# Reading a Nanobody Interface on a Response Regulator

## The starting design and its footprint

The target is a response regulator from Alphaproteobacteria, a member of a family of bacterial signaling proteins, and the chain used here may be only one domain of it.

Target sequence: MPLTGKRILVVEDEPIIAFSLEDMLLEDGADVVAVGSLEEGLDQVKAGAFDFAILDINLHGKKSYPIAFELVRKGVRFVFASGYGDAEHPAELADVTTLTKPYVLDDIRDIAIDN

The binder is a nanobody of 126 residues, numbered sequentially along the chain rather than by an antibody scheme.

Starting binder sequence: EVQLVESGGGLVQPGGSLRLSCAASGRTDFVYAMAWFRQAPGQEREFVAGIDLIDDSTLYADSVRGRFTNSRDNSKNTLYLQMNSLRAEDTAVYYCAARPYTDDDDISLPRLYQYWGQGTLVTVSS

Folding the sequences together gives this model.
């Protein structure tokens, strides 16, 4: 299992997308926490210890950047998952990998393994 | 860029009620708190009530706690201030303000707010 021993946070407000991503990561042996809101995502990052995170750029009409900044502060590697037409990132996050939806799940897997 | 338009101000007797509205438009996806501030003549702008748009928690100045209720429309980026039991000292121009994300959690600090409305006058007088 390529992700055995990894704790992965998924922040995604579309339930079908979140379930699909969670299923893929669980199939690879990961321990997955999936949440659907800015509040839940922030709570998880502050309280938890994660090896990697996958962070949707838009959560219920707000940019997820508060979560991204907390991940940077904690030294947790992450990627953005973006939909069509998403805006440019703040300069502080310009180097974060952004995967455009519909993304290929193998790309996320490869980045998560390479942490 | 965010635009804020206040409405609902007016003249009311002591003990009366008013409801202020603030409609936000533009880049509201980058706004993580909204608040009402007020300014009486010769006074500095003071915090009245605010809402954290991440967790929907509210904060009130002690002078309005129990009399004012801050709320928002879930889908419309509109902030409301229900003002009950109004007193003469509530007379002021009321401003809606919005701010981007910042590390400082204190939503009562006016200097952290980038976007301001034009204000709406509330006069409480017999």
């Amino acid at each position: 299992m390529p992700l055995t021993g990894k704790r992965i946070l998924v922040v995604e407000d579309e339930p079908i997308i979140a379930f699909s991503l969670e299923d893929m990561l669980l199939e690879d042996g990961a321990d997955v926490v999936a949440v659907g809101s800015l509040e839940e995502g922030l709570d998880q990052v502050k309280a938890g210890a994660f090896d990697f995170a996958i962070l949707d750029i838009n959560l219920h009409g707000k940019k997820s950047y508060p979560i991204a900044f907390e991940l940077v502060r904690k030294g947790v590697r992450f990627v953005f998952a973006s939909g069509y037409g998403d805006a440019e990132h703040p300069a502080e996050l310009a180097d974060v990998t952004t995967l455009t939806k519909p993304y290929v799940l193998d790309d996320i897997r490869d980045i998560a393994i390479d942490n | 860029e965010v635009q804020l338009v206040e409405s609902g101000g007016g003249l009311v007797q002591p003990g009366g009620s008013l409801r202020l509205s603030c409609a936000a438009s533009g880049r509201t996806d980058f706004v993580y708190a909204m608040a009402w501030f007020r300014q009486a003549p010769g006074q500095e702008r003071e915090f009245v009530a605010g809402i954290d748009l991440i967790d929907d928690s509210t904060l009130y100045a002690d002078s309005v706690r129990g009399r004012f209720t801050n709320s928002r429309d879930n889908s419309k980026n509109t902030l409301y201030l229900q003002m009950n039991s109004l007193r003469a000292e509530d007379t002021a121009v009321y401003y809606c303000a919005a701010r981007p994300y910042t590390d400082d959690d204190d939503i009562s600090l006016p200097r952290l707010y980038q976007y301001w409305g034009q204000g709406t006058l509330v006069t409480v007088s017999s």

Every structure and every binding outcome described here comes from computation; none has been measured in a laboratory.

The starting design lays all three of its loops on one patch of the target. From CDR1, the backbones of T28 and V31 hydrogen-bond to the target's K62. D29 pairs with the target's K63 through a salt bridge and a backbone-to-backbone hydrogen bond, and F30 lies against the target's K63 and Y65. Y32 packs on the target's L38 and P66, while its side chain hydrogen-bonds to the backbone of K63. From CDR2, L53 covers the target's K62, I54 sits among L38, E39, L42 and P66, and D55 rests near E39, a residue of the same charge. From CDR3, Y101 packs on the target's P66 and F69. This design is the first current lead.

## CDR1 across the K63 to P66 stretch

What is modeled in the first round is the pair of substitutions F30Y and Y32W, and it appears to impair binding to the target severely. In the current lead, F30 touches the target's K63 and Y65, and Y32 touches L38 and P66. The model finds no reliable placement for the variant, so there are no new contacts to compare. Tryptophan's extra bulk at position 32 may be hard to fit, but the pair leaves the blame unassigned. The lead stays.

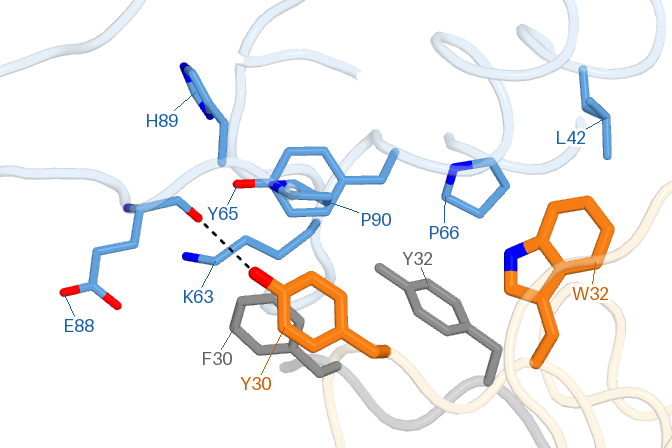
Close-up of F30Y and Y32W, with old side chains gray, new ones orange and the target's L42, K63, Y65, P66, E88, H89 and P90 blue. Each close-up shows one of several predicted models, with close polar atoms joined by dashes; a bond that most other predictions lack is treated as absent in the text.

After Y32→G and Y101→R, the second round's binder is predicted to hold on to the target far more loosely than the current lead does. Both tyrosines pack on the target's P66, with Y32 also reaching L38 and Y101 reaching F69. Glycine has no side chain to offer there, and arginine brings charge to a greasy spot; either could explain the loss. The starting design remains the lead.

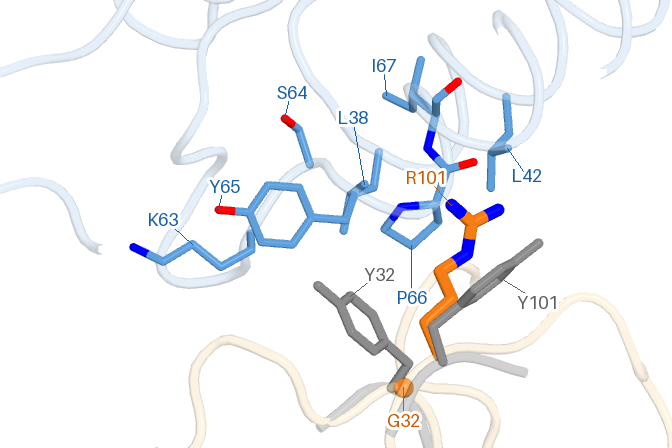
Close-up of Y32G and Y101R, laid onto the earlier design's pose, with the target's L38, L42, K63, S64, Y65, P66 and I67.

The variant with F30→L and I54→T is predicted to lose a great deal of affinity. F30 lies on the target's K63 and Y65, while I54 is surrounded by L38, E39, L42 and P66. Threonine is more polar than isoleucine, which plausibly suits those greasy neighbors less well, though the round cannot separate its effect from that of leucine at position 30. Neither substitution is kept.

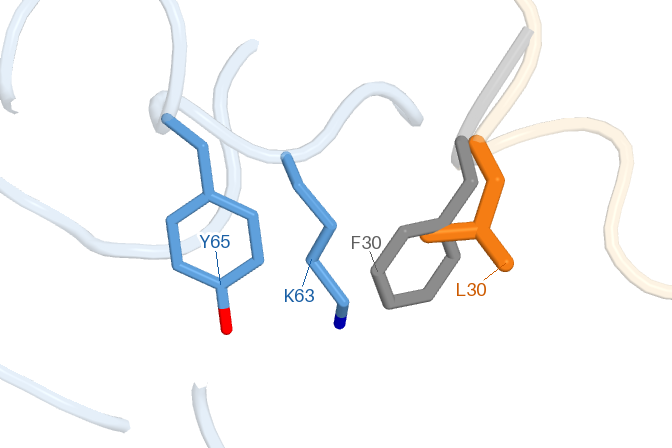
Close-up of F30L, laid onto the earlier design's pose, with the target's K63 and Y65.

## Aromatic contacts and the K63 charge

The fourth round assesses F30→W alone; the binder is predicted to perform like the current lead. W30 still packs on the target's K63 and Y65, and now reaches P90 as well. The additional contact brings no visible benefit, perhaps because the larger ring mostly repeats what phenylalanine already does. With no gain, the lead is unchanged.

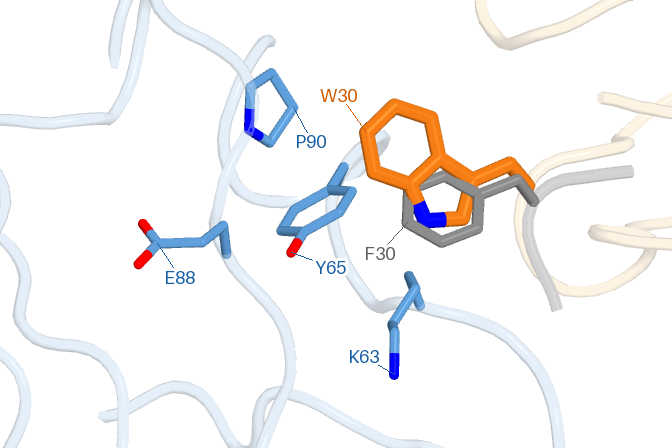
Close-up of F30W, with the target's K63, Y65, E88 and P90.

Following Y101→F, the binder–target complex shows essentially unchanged predicted binding. The substitution removes only the tyrosine's hydroxyl, and F101 packs on the same two target residues, P66 and F69. In this pose, the aromatic ring probably does most of the work. The lead still carries Y101.

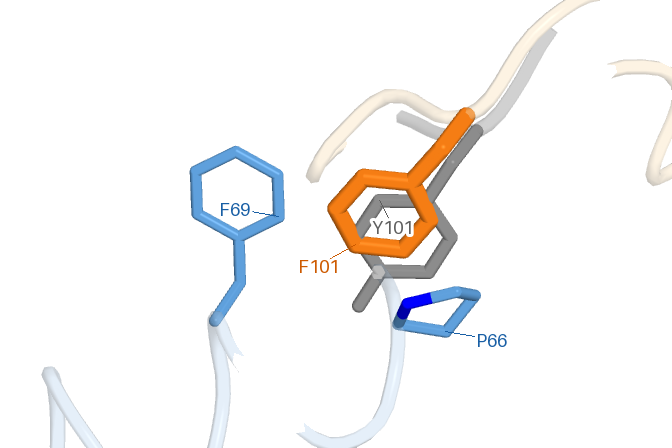
Close-up of Y101F, with the target's P66 and F69.

What is modeled next is Y32→L, on its own, and it appears to impair binding to the target severely. Y32 packs on the target's L38 and P66 and hydrogen-bonds through its side chain to the backbone of K63. Leucine is greasy too, but it has no aromatic ring, which may be what this spot misses. No dependable pose emerges to test that idea. The lead holds.

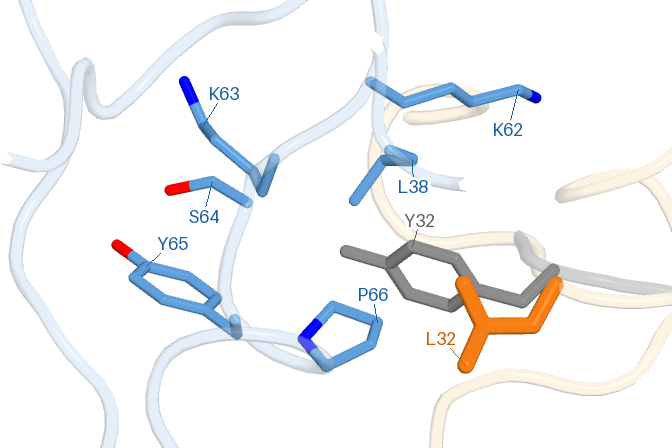
Close-up of Y32L, laid onto the earlier design's pose, with the target's L38, K62, K63, S64, Y65 and P66.

After D29→T and Y101→F, the binder is expected to hold on to the target far more loosely than the current lead does. Y101F alone is neutral against this same lead, so suspicion falls on D29T, or on the two together. D29 forms a salt bridge with the target's K63, and threonine has no charge with which to replace it. The lead is again unchanged.

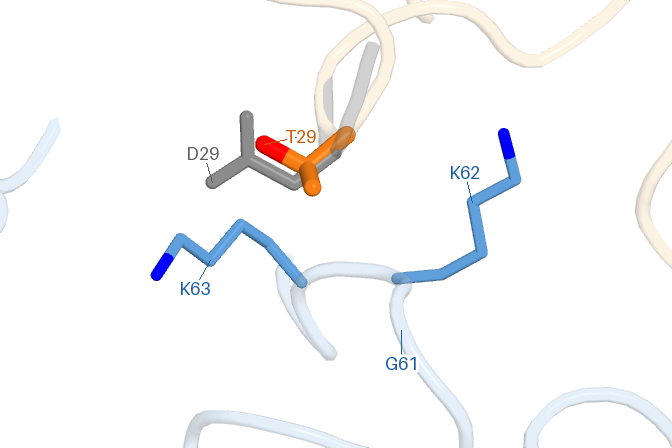
Close-up of D29T, with the target's G61, K62 and K63.

## The loops around K62, Y65 and E39

The variant with F30→Y as its only substitution is predicted to gain affinity. Y30 packs on the target's K63 and Y65, just as F30 does, so the listed contacts do not explain the improvement. The added hydroxyl makes the side chain more polar, but no new bond to the target appears. Y30 is carried forward, and this design becomes the current lead.

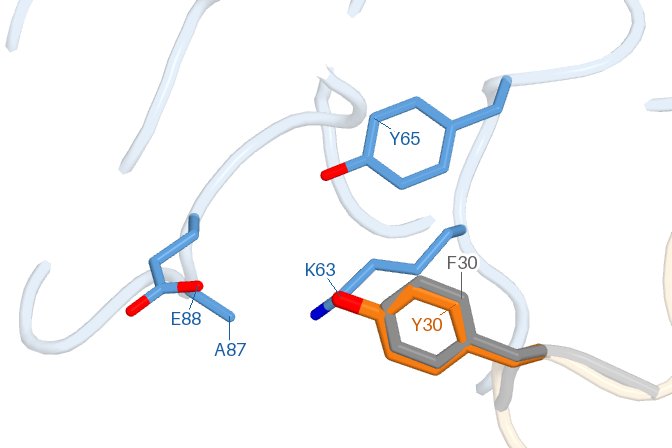
Close-up of F30Y, with the target's K63, Y65, A87 and E88.

With T28→I and L53→I assessed together, the binder is predicted to fall far short of the current lead. T28 reaches the target's K62 through its backbone, which isoleucine also has, and L53 packs on that same lysine. Neither contact makes the size of the loss obvious, and the variant yields no trustworthy pose. The cause stays open, and both original residues remain.

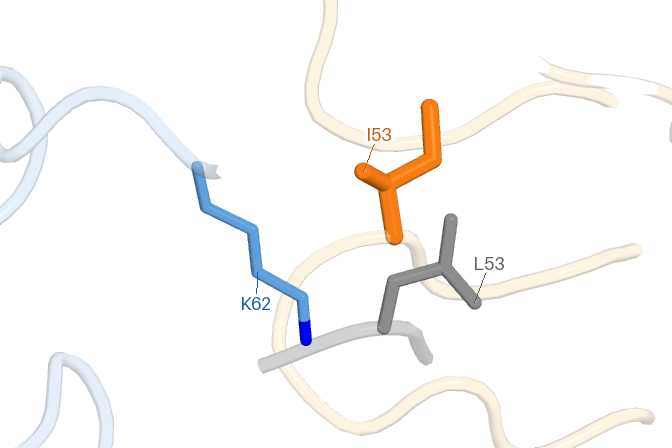
Close-up of L53I, with the target's K62.

Following I54→Y and D55→N, the complex shows badly impaired predicted binding. I54 fits among the target's L38, E39, L42 and P66, while D55 packs on E39. Tyrosine is much larger than isoleucine and may crowd that site. Asparagine removes the negative charge beside E39, yet any relief this gives does not rescue the pair. The lead keeps I54 and D55.

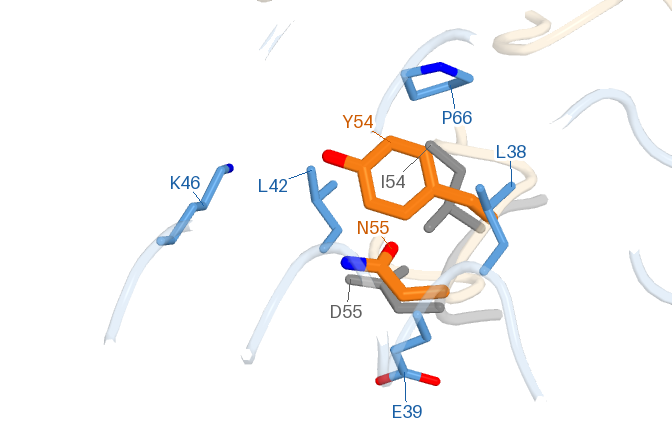
Close-up of I54Y and D55N, with the target's L38, E39, L42, K46 and P66.

What is modeled here is Y30→T with L53→F, and it appears to impair binding to the target, plainly but less drastically than in the round before. F53 still packs on the target's K62, whereas T30 only grazes Y65 and no longer rests on K63. Threonine is probably too small to cover the surface that tyrosine covers, although a contribution from F53 cannot be excluded. Y30 and L53 stay in the lead.

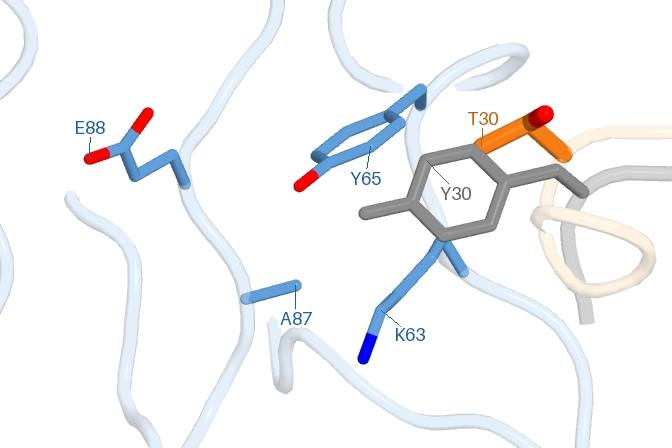
Close-up of Y30T, with the target's K63, Y65, A87 and E88.

## The P66 side and the CDR3 flank

After Y32→W and D55→N, the binder is predicted to hold on to the target far more loosely than the current lead does. Y32 sits on the target's L38 and P66, and D55 on E39. Tryptophan at position 32 now accompanies a steep loss with two different partners, which fits the idea that it is too large, without proving it. The lead does not change.

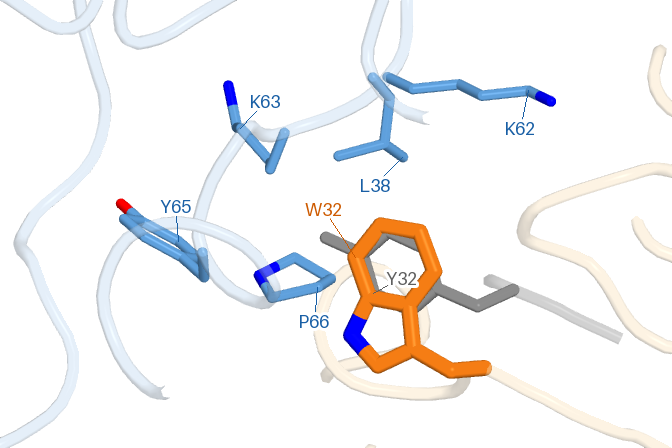
Close-up of Y32W, with the target's L38, K62, K63, Y65 and P66.

The variant with Y30→I and D103→H is predicted to gain affinity. I30 keeps the packing on the target's K63 and Y65. D103 has no steady contact with the target, but H103 hydrogen-bonds to E70 and packs on R73. Exchanging an acid for histidine beside the acidic E70 is a plausible source of the gain, though the pair is not separated. L53 loses its packing on K62. Both substitutions are carried into the new lead.

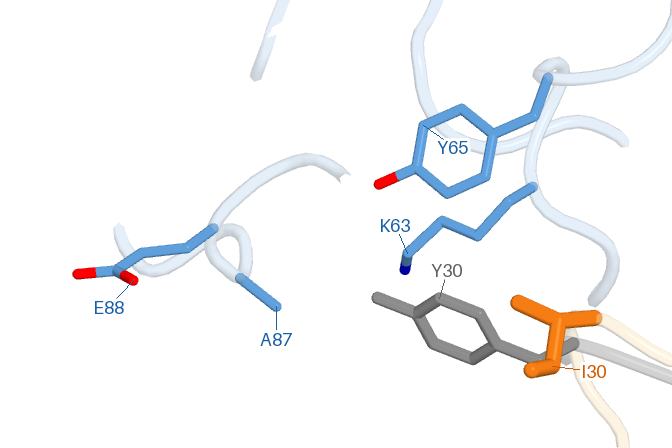
Close-up of Y30I, with the target's K63, Y65, A87 and E88.

With V31→G assessed alone, the binder is predicted to do far worse than the current lead. V31 meets the target's K62 only through its backbone, which glycine also possesses, so the contact itself does not explain the loss. Glycine is more flexible than valine, and a looser CDR1 may be the reason. V31 is retained.

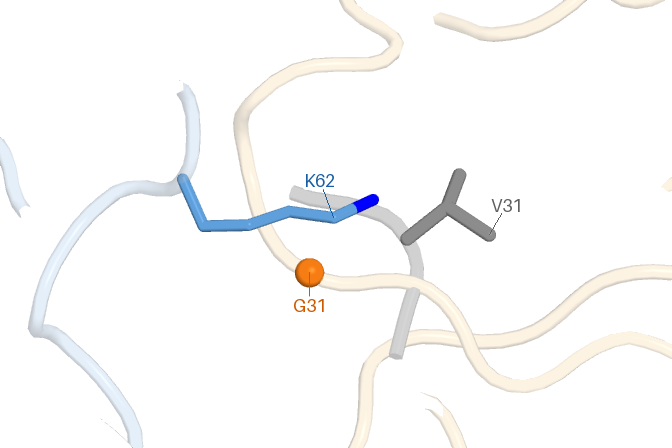
Close-up of V31G, laid onto the earlier design's pose, with the target's K62.

Following R27→L and Y32→R, the complex shows about the same predicted binding, but in a different pose. R27 barely meets the target's K63 beforehand, and L27 has no steady contact. R32 just brushes P66, where Y32 packs on both L38 and P66. Because the binder has shifted, this result says little about how arginine would fare in the original arrangement. The lead stays as it is.

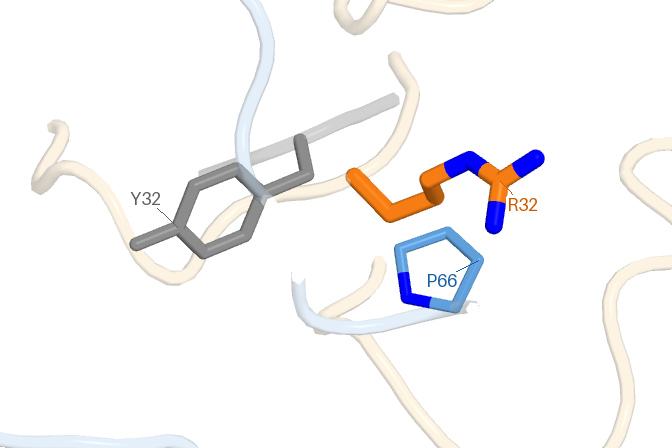
Close-up of Y32R, with the old binder laid onto the new pose and the target's P66.

## CDR2 beside E39 and its aromatic neighbors

What is modeled now is Y32→S with D55→N, and it appears to impair binding to the target severely. Serine is small and polar, so it probably cannot replace tyrosine's packing on the target's L38 and P66. D55 lies close to E39, where the like charges should repel, but asparagine in its place does not save this variant. The lead keeps both residues.

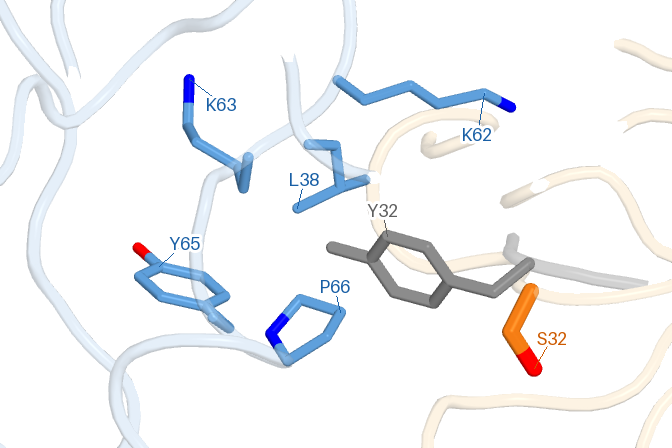
Close-up of Y32S, laid onto the earlier design's pose, with the target's L38, K62, K63, Y65 and P66.

After D29→N and Y101→L, the binder is predicted to hold on to the target far more loosely than the current lead does. D29 forms a salt bridge with the target's K63, and asparagine cannot. In this lead, Y101 packs on P66 and F69 and also hydrogen-bonds to E70, whereas leucine has neither a ring nor a polar group. Either loss could matter. The lead is unchanged.

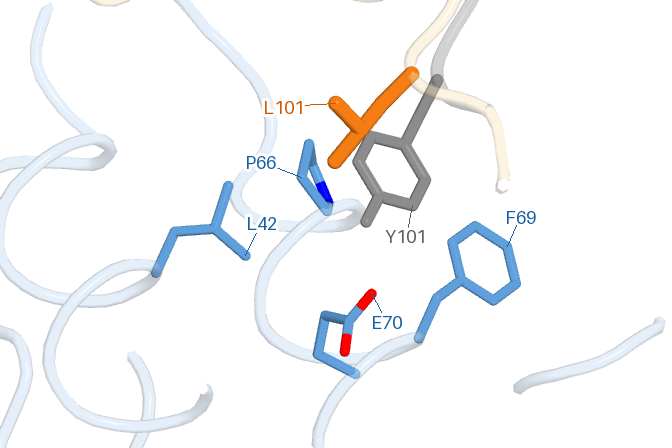
Close-up of Y101L, laid onto the earlier design's pose, with the target's L42, P66, F69 and E70.

The variant with Y32→F and D55→H is predicted to gain affinity. F32 gives up the hydrogen bond to K63's backbone but packs on the target's L38, K63, Y65 and P66. H55 still packs on E39, now without the like charge, which may help. Nearby, R27 gains a hydrogen bond to E88's backbone, L53 a backbone hydrogen bond to K62, and D56 a salt bridge with K62. In exchange, T28 loses its bond to K62, and D29 its salt bridge and backbone bond to K63. The two substitutions' shares cannot be separated; both are carried forward.

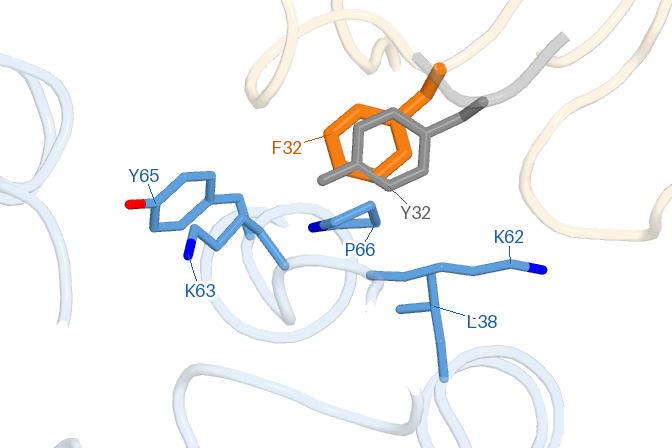
Close-up of Y32F, with the target's L38, K62, K63, Y65 and P66.

## The finished complex

The last lead is the best design overall. It differs from the start by F30→I, Y32→F, D55→H and D103→H, and is predicted to bind far better, with moderate confidence in the modeled interface.

Final binder sequence: EVQLVESGGGLVQPGGSLRLSCAASGRTDIVFAMAWFRQAPGQEREFVAGIDLIHDSTLYADSVRGRFTNSRDNSKNTLYLQMNSLRAEDTAVYYCAARPYTHDDDISLPRLYQYWGQGTLVTVSS

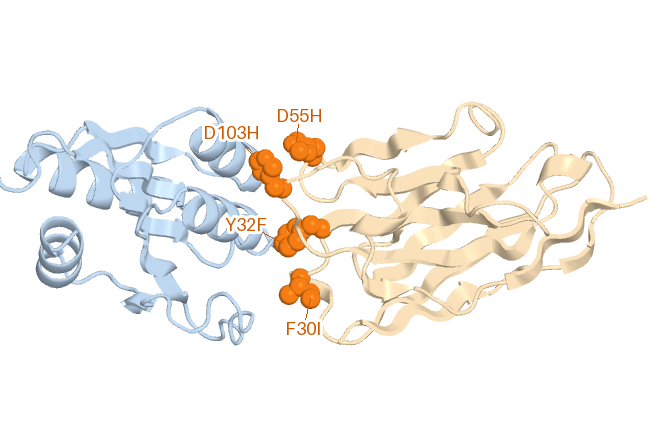
The whole final complex, with the target pale blue, the binder pale orange and the side chains that differ from the start shown as orange spheres.

## What this target wants from a binder

The predictions favor a greasy center with polar contacts around it. At the center, position 32 meets the target's L38 and P66 and favors a phenylalanine or tyrosine ring. Leucine fails there alone; glycine, serine and tryptophan fail only in company, and arginine holds level only in another pose. Beside it, I54 suits L38, L42 and P66, and both replacements, threonine and tyrosine, accompany steep losses in paired rounds. Y101 favors an aromatic ring over P66 and F69: phenylalanine matches tyrosine when tested alone, while arginine and leucine appear only in failing pairs.

Position 30, against Y65, is more forgiving. Phenylalanine, tryptophan, tyrosine and isoleucine all serve, while threonine seems too small and leucine is tried only in a failing pair.

Around the edge, charge deserves attention. An acid at position 29 looks worth keeping near K63, although its salt bridge is absent from the final model and both replacements are tested in pairs. D56 pairs with K62 in the final design. Facing the acidic E39 and E70, histidine at positions 55 and 103 appears in improved designs, each time with a second substitution. Asparagine at position 55 never appears in a successful pair.

Finally, the predictions advise against loosening CDR1 with glycine at position 31, and against placing isoleucine at positions 28 and 53 together, even though the contacts do not fully explain either loss.